# Mutating a minibinder against a bacterial serine peptidase

The target is a bacterial serine peptidase.

Target sequence: MQKLGSLRPYSGMTGYDGIRQVFLRALNDPEVKGICLDIDSPGGEVAGCFDLVDLIYQSRGEKPIHAILSENAYSAAYAIASAADKITVPRTGGVGSVGVIVIHCDWSQRIKEDGLKVTIITYGDRKAESNPYVPLSNEAKATVQHDVDEMGRLFVRTVSRNRGLSEEKIRNTQAACYLADEGVQIGLADEVASPDVAFQTLMKESGVI

Starting binder: MPPPSFAFGGNVLILISPADPDRVILEFFVGDVELTAEVPAEDAGRARREGRRRLLAAQRRRRRR

Every structure and change in binding described here comes from computational prediction, with nothing measured at the bench.

## Trial 1

The first parent is the starting binder. Its Ile14, in the first strand, pairs backbones with target Cys36 and rests against Cys36 and Phe199. Binder Leu26, in the second strand, also meets Phe199, while Met1 has no lasting contact. What do Met1Phe, Ile14Glu and Leu26Tyr do?

Prediction: They are expected to reduce affinity sharply, leaving no reliable pose. A charge and a bulkier ring probably fit poorly beside target Phe199. The parent stays.

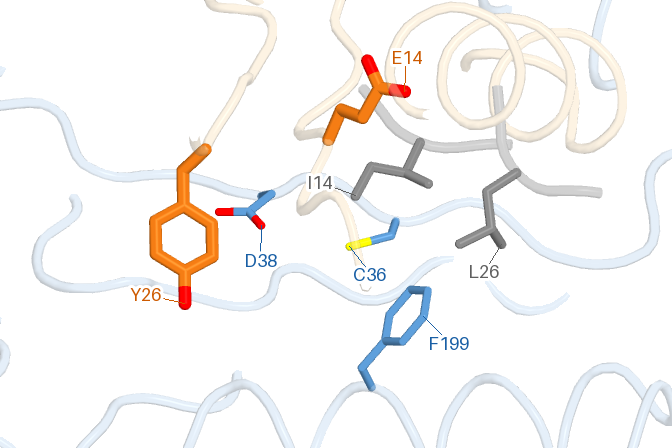
Leu26Tyr and Ile14Glu on the parent's pose near target Cys36, Asp38 and Phe199, with old side chains gray, new ones orange and target residues blue. Dashes in these pictures mark polar contacts in a single prediction; a bond that most other predictions lack is treated as absent in the text.

## Trial 2

In the binder's third strand, Glu34 and Thr36 make backbone hydrogen bonds to target Arg8 and Gly5 respectively, and Glu34 touches target Tyr10. Binder Gln59, in the helix, is free of the target. What follows from Glu34Arg, Thr36Val and Gln59Phe?

Prediction: This set is expected to enhance affinity and becomes the parent. The contacts do not explain why: those at the mutated positions persist, a little is lost elsewhere, and binder Arg34 sits near the like charge of target Arg25.

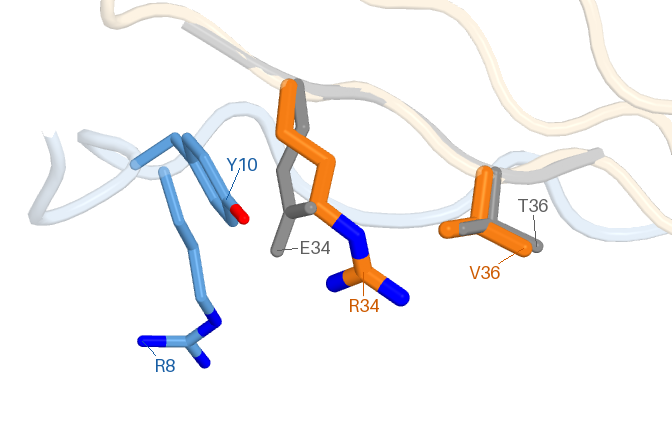
Glu34Arg and Thr36Val with target Arg8 and Tyr10.

## Trial 3

Binder Met1 and Pro2 graze target Ile103, Phe29 lies against target Tyr10 and Val22, and Gly45 in the helix just reaches target Asp196 and Phe199. How do Met1Pro, Pro2Ser, Phe29Tyr and Gly45Asn fare?

Prediction: Enhanced affinity is expected, and this becomes the new parent. Binder Asn45 nestles against target Asp196 and Gln200, hydrogen bonding to the former's backbone and to the latter. Binder Tyr29 keeps only Val22, and the first two residues make no lasting contact. An amide where glycine offered no side chain plausibly helps, though it is not tested alone.

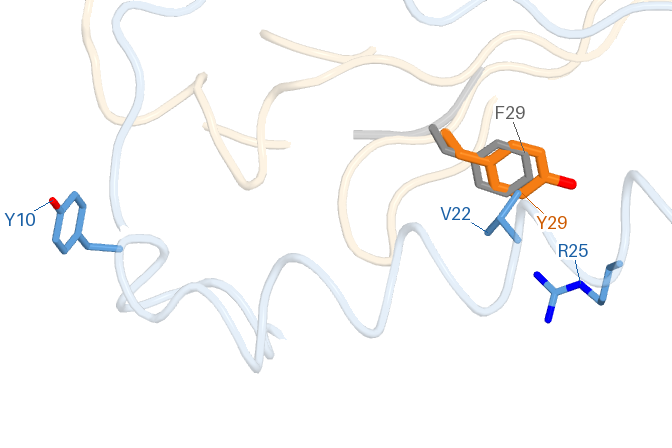
Phe29Tyr with target Tyr10, Val22 and Arg25.

## Trial 4

Binder Ser2 is free, Tyr29 touches target Val22, and Asn45 bonds to target Asp196 and Gln200. What happens with Ser2Pro, Tyr29Phe and Asn45Gly?

Prediction: These reversals are expected to reduce affinity, so the parent stands. Binder Phe29 regains target Tyr10, but Gly45 loses the hydrogen bonds. Pro1 remains, so it seems insufficient to explain the previous gain.

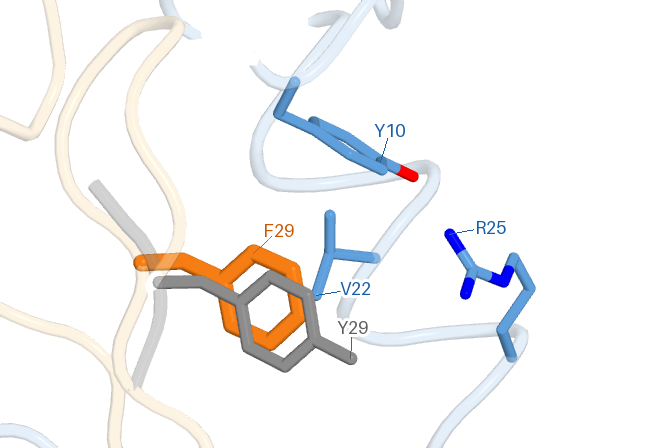
Tyr29Phe with target Tyr10, Val22 and Arg25.

## Trial 5

Binder Leu13, in the first strand, leans on target Val22 and Phe23. Leu26 meets target Phe199, and the helix's Arg52 forms a salt bridge with target Asp38. What about Leu13Asp, Leu26Val and Arg52Gln?

Prediction: A steep reduction in affinity is expected, with no dependable pose, and the parent is kept. Likely causes include burying a carboxylate among nonpolar groups and removing an ion pair.

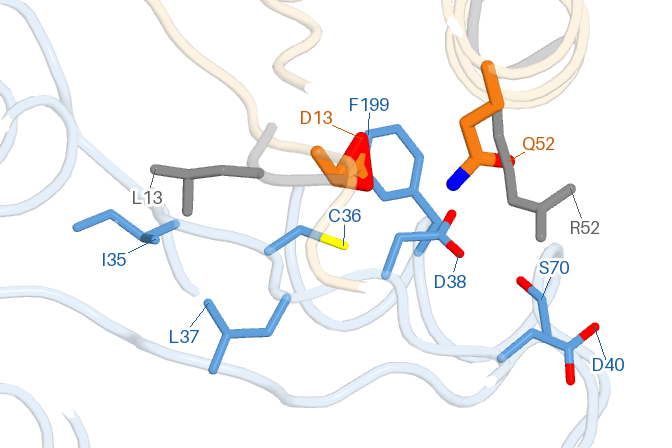
Leu13Asp and Arg52Gln on the parent's pose near target Leu37, Asp38 and Asp40.

## Trial 6

Binder Arg48, in the helix, bridges to target Asp38 and Asp196 and lies along Pro195 and Phe199. Binder Leu26 shares Phe199, and Ser2 is free. Where do Ser2Thr, Leu26Gln and Arg48Glu lead?

Prediction: They are expected to reduce affinity greatly and are discarded. No trustworthy pose emerges. The target's aspartates would probably repel binder Glu48, while Gln26 brings a polar group to a nonpolar patch.

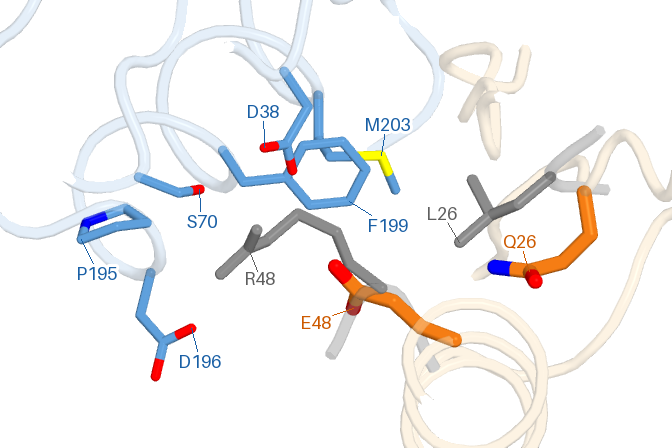
Arg48Glu and Leu26Gln on the parent's pose near target Asp38, Asp196 and Phe199.

## Trial 7

Binder Ile16 pairs backbones with target Lys33 and Gly34 and nestles among Phe199, Leu202, Met203 and Val208. Binder Ser17 bonds to target Glu31's backbone, and Arg52 to target Asp38. What comes of Ile16Asp, Ser17Asn and Arg52His?

Prediction: The parent stays, because much reduced affinity is expected and the variant cannot be placed with confidence. Aspartate would be costly to strip of water in that hydrophobic pocket, and the salt bridge probably goes too.

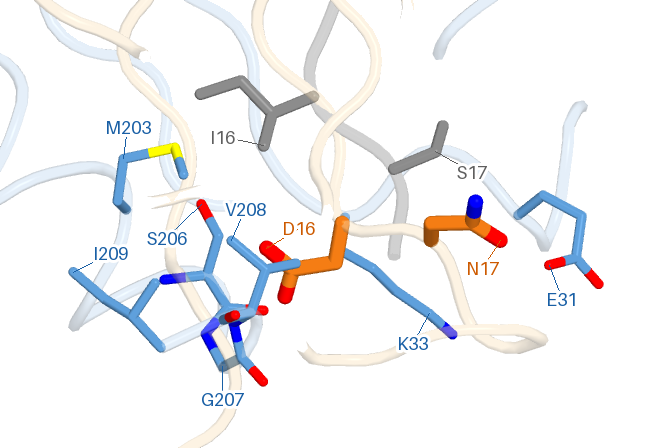
Ile16Asp and Ser17Asn on the parent's pose near target Glu31, Lys33, Met203 and Val208.

## Trial 8

Binder Phe8, in a loop, touches target Tyr16 and Gly43. Pro18, in the first strand, touches target Lys33 and Val208, while binder Pro4 and Arg63 are free. What do Pro4Asp, Phe8Arg, Pro18Arg and Arg63Leu bring?

Prediction: Affinity is expected to stay about level, and the parent remains. Binder Arg8 loses contact, Asp4 skims target Thr14 and Gly15, and Arg18 keeps target Val208 while bonding to Gly207's backbone. These sites may be tolerant, or the changes may cancel.

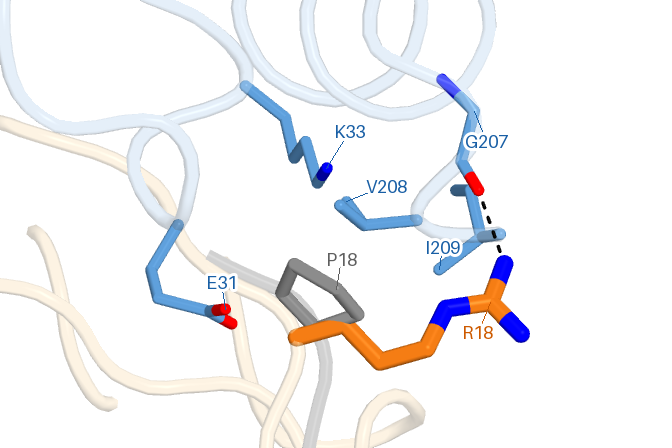
Pro18Arg with target Lys33, Gly207 and Val208.

## Trial 9

Binder Ile14 pairs with and rests on target Cys36, Arg52 bridges to target Asp38, and Arg62 is free. How does the binder take Ile14Val, Arg52Gln and Arg62His?

Prediction: The set is expected to reduce affinity severely and is dropped. Binder Val14 keeps Cys36 and reaches target Phe199, and Gln52 hydrogen bonds to Asp38. But the pose shifts, parting binder Asn45 from target Gln200 and binder Val24 from target Met203. A neutral hydrogen bond may be a poor substitute for the salt bridge.

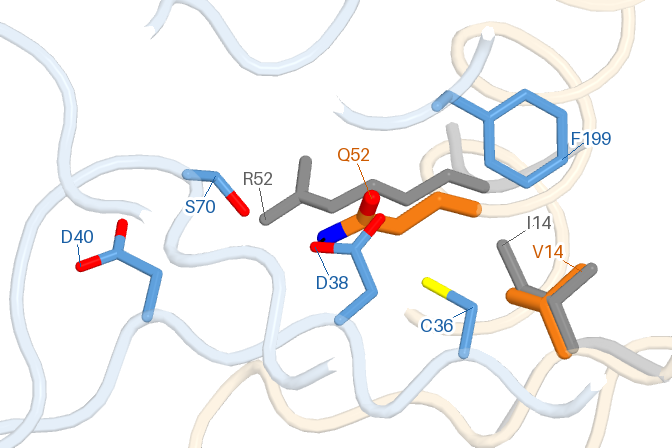
Ile14Val and Arg52Gln with target Cys36, Asp38 and Phe199.

## Trial 10

Binder Pro18 touches target Lys33 and Val208, Leu26 meets target Phe199, and Arg52 pairs with target Asp38. What is the effect of Pro18Trp, Leu26Val and Arg52His?

Prediction: Greatly reduced affinity is expected, so the parent holds. Binder Trp18 keeps proline's partners, but Val26 scarcely reaches Phe199 and His52 offers Asp38 only a hydrogen bond. The pose shifts, again losing the contacts with target Gln200 and between binder Val24 and target Met203. Both shortened side chains may lack the necessary reach.

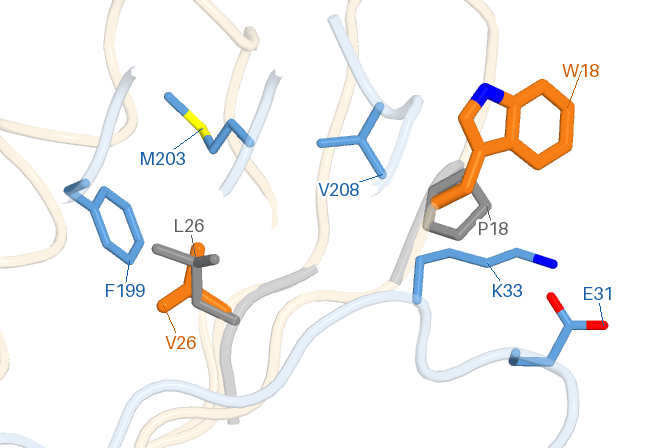
Pro18Trp and Leu26Val with target Lys33, Phe199 and Val208.

## Trial 11

Binder Phe8 touches target Tyr16 and Gly43, while Val12's backbone and Arg52's side chain both engage target Asp38. What happens with Phe8Val, Val12Gly and Arg52Ala?

Prediction: This trio is expected to reduce affinity and is not kept. Binder Gly12 preserves the backbone bond, but Val8 merely brushes target Asp40 and Ser41, and Ala52 hardly meets Asp38. The missing salt bridge is again a suspect, though the smaller loss here suggests that other mutations contribute to the earlier drops.

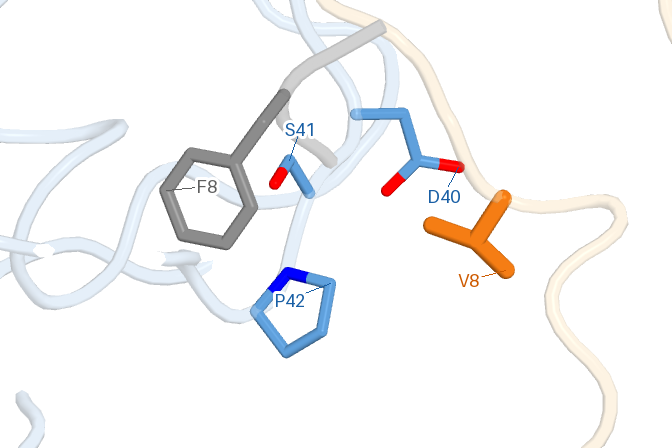
Phe8Val near target Asp40, Ser41 and Pro42, with the parent laid onto the variant's pose.

## Trial 12

Binder Ser5 and Arg62 have no lasting target contact, and Phe8 lies against target Tyr16 and Gly43. What do Ser5Ile, Phe8Leu and Arg62His do?

Prediction: Little change in affinity is expected, and the parent continues. Binder Leu8 settles on target Gly15, while the other two remain free. Position 8 apparently does not need an aromatic ring.

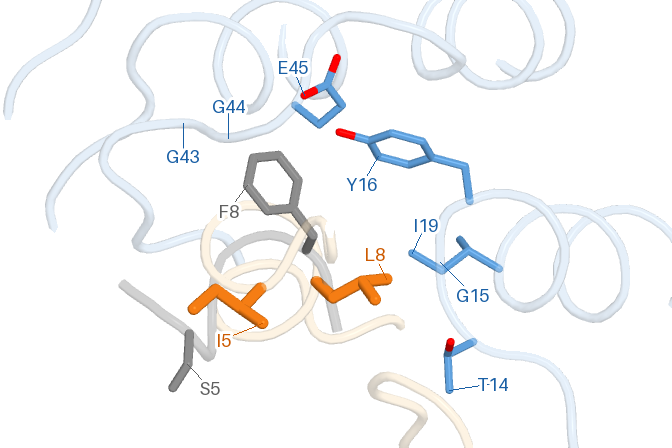
Phe8Leu and Ser5Ile with target Gly15, Tyr16 and Gly43.

## Trial 13

Binder Arg49, in the helix, forms a salt bridge with target Asp196. Its loop residues Asp32 and Arg65 make no lasting contact. How do Asp32Glu, Arg49Ser and Arg65Ile fare?

Prediction: Reduced affinity is expected, leaving the parent in place. Binder Glu32 gains a backbone bond to target Tyr10, but Ser49 only grazes Asp196. The lost charge pairing probably outweighs the gain.

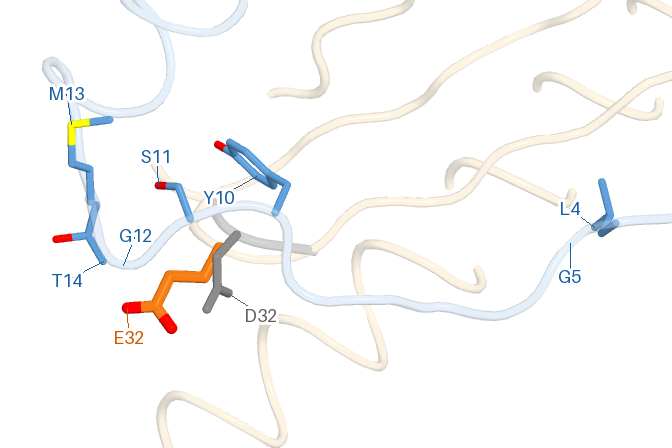
Asp32Glu with target Tyr10, Ser11 and Gly12.

## Trial 14

Binder Arg48 pairs with target Asp38 and Asp196 and rests on Pro195 and Phe199. Binder Arg49 also pairs with Asp196, and Phe8 touches target Tyr16 and Gly43. What follows from Phe8Ile, Arg48Phe and Arg49Ala?

Prediction: They are expected to reduce affinity and are set aside. Binder Phe48 retains the nonpolar contacts, while Ile8 and Ala49 lose touch with the target. Packing alone seems unable to replace the arginines' salt bridges.

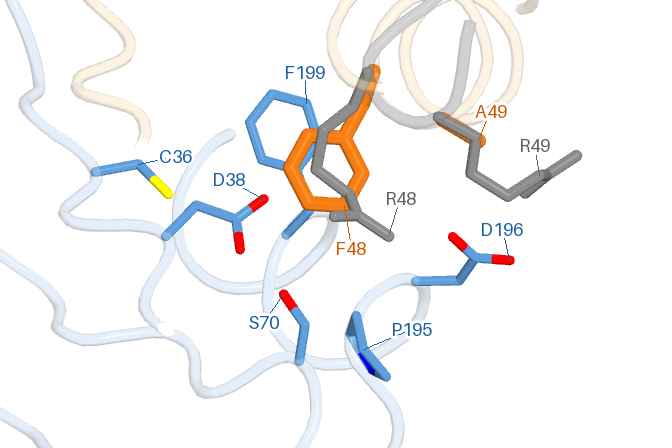
Arg48Phe and Arg49Ala with target Asp38, Pro195, Asp196 and Phe199.

## Trial 15

Binder Ile14 sits on target Cys36, Tyr29 on target Val22, and Arg49 bridges to target Asp196. What about Ile14Tyr, Tyr29Val and Arg49Asn?

Prediction: A large reduction in affinity is expected, and the parent stays. Binder Val29 keeps Val22 and Asn49 hydrogen bonds to Asp196, but the first strand slips by one residue. Binder Leu13 now pairs with Cys36, and Tyr14 faces target Val22, Ala26 and Val32. Tyrosine may be too bulky for the original site.

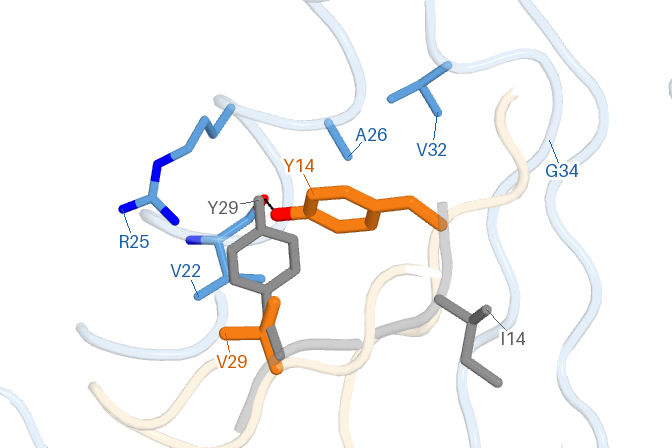
Ile14Tyr and Tyr29Val near target Val22, Ala26 and Val32, with the parent laid onto the variant's pose.

## Trial 16

Binder Ile14 meets target Cys36, Leu26 meets target Phe199, and Asn45 bonds to target Asp196 and Gln200. Where do Ile14Arg, Leu26Val and Asn45Glu lead?

Prediction: They are expected to reduce affinity drastically, with no credible pose, and are dropped. Binder Arg14 would put charge into a nonpolar site, Val26 would offer less packing, and Glu45 might repel Asp196.

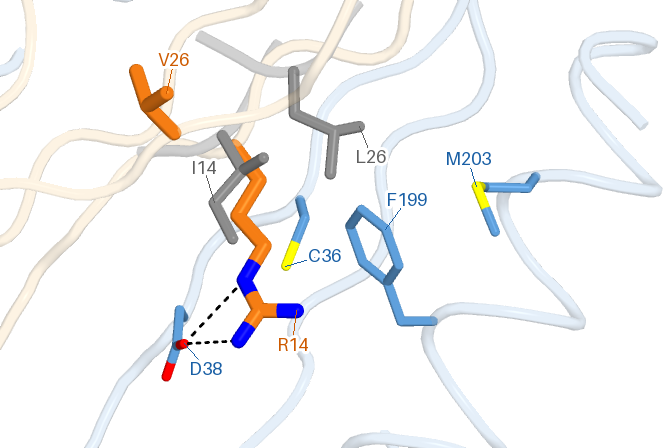
Ile14Arg and Leu26Val with target Cys36, Asp38, Phe199 and Met203.

## What this target wants

The best design comes from Trial 3. It carries Met1Pro, Pro2Ser, Phe29Tyr, Glu34Arg, Thr36Val, Gly45Asn and Gln59Phe, has a confidently modelled interface, and is expected to bind more tightly than the starting binder.

Final binder: PSPPSFAFGGNVLILISPADPDRVILEFYVGDVRLVAEVPAEDANRARREGRRRLLAAFRRRRRR

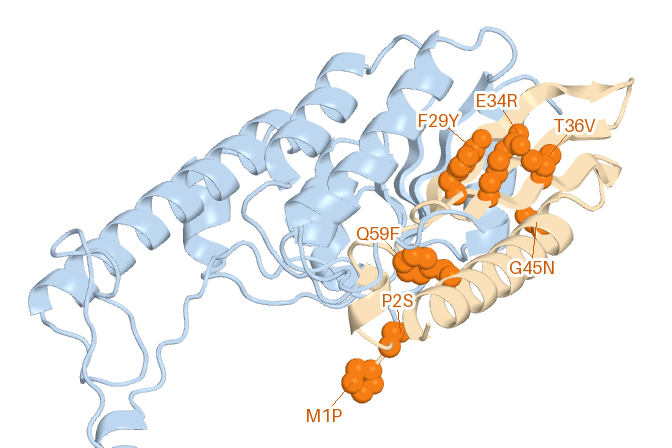
The final complex, with the target pale blue, the binder pale orange and side chains that differ from the start as orange spheres.

Because mutations always come in groups, the preference at any one position is an inference. The predictions favor a binder strand, Val12 to Ile16, paired in register with the target stretch from Lys33 to Asp38. They favor aliphatic side chains around that pairing: binder Leu13 against target Val22 and Phe23, Leu15 against target Ala26, Val32 and Ile35, Ile14 on target Cys36, and Ile16 and Leu26 by target Phe199.

On the binder's helix, they favor arginines at 48, 49 and 52 facing target Asp38 and Asp196, with Asn45 bonding to target Asp196 and Gln200. Binder positions 8 and 18 and the chain ends look more forgiving.

The predictions argue against charges at binder positions 13, 14 and 16, larger, smaller or polar replacements for Ile14 and Leu26, and neutral or acidic replacements for those interface arginines.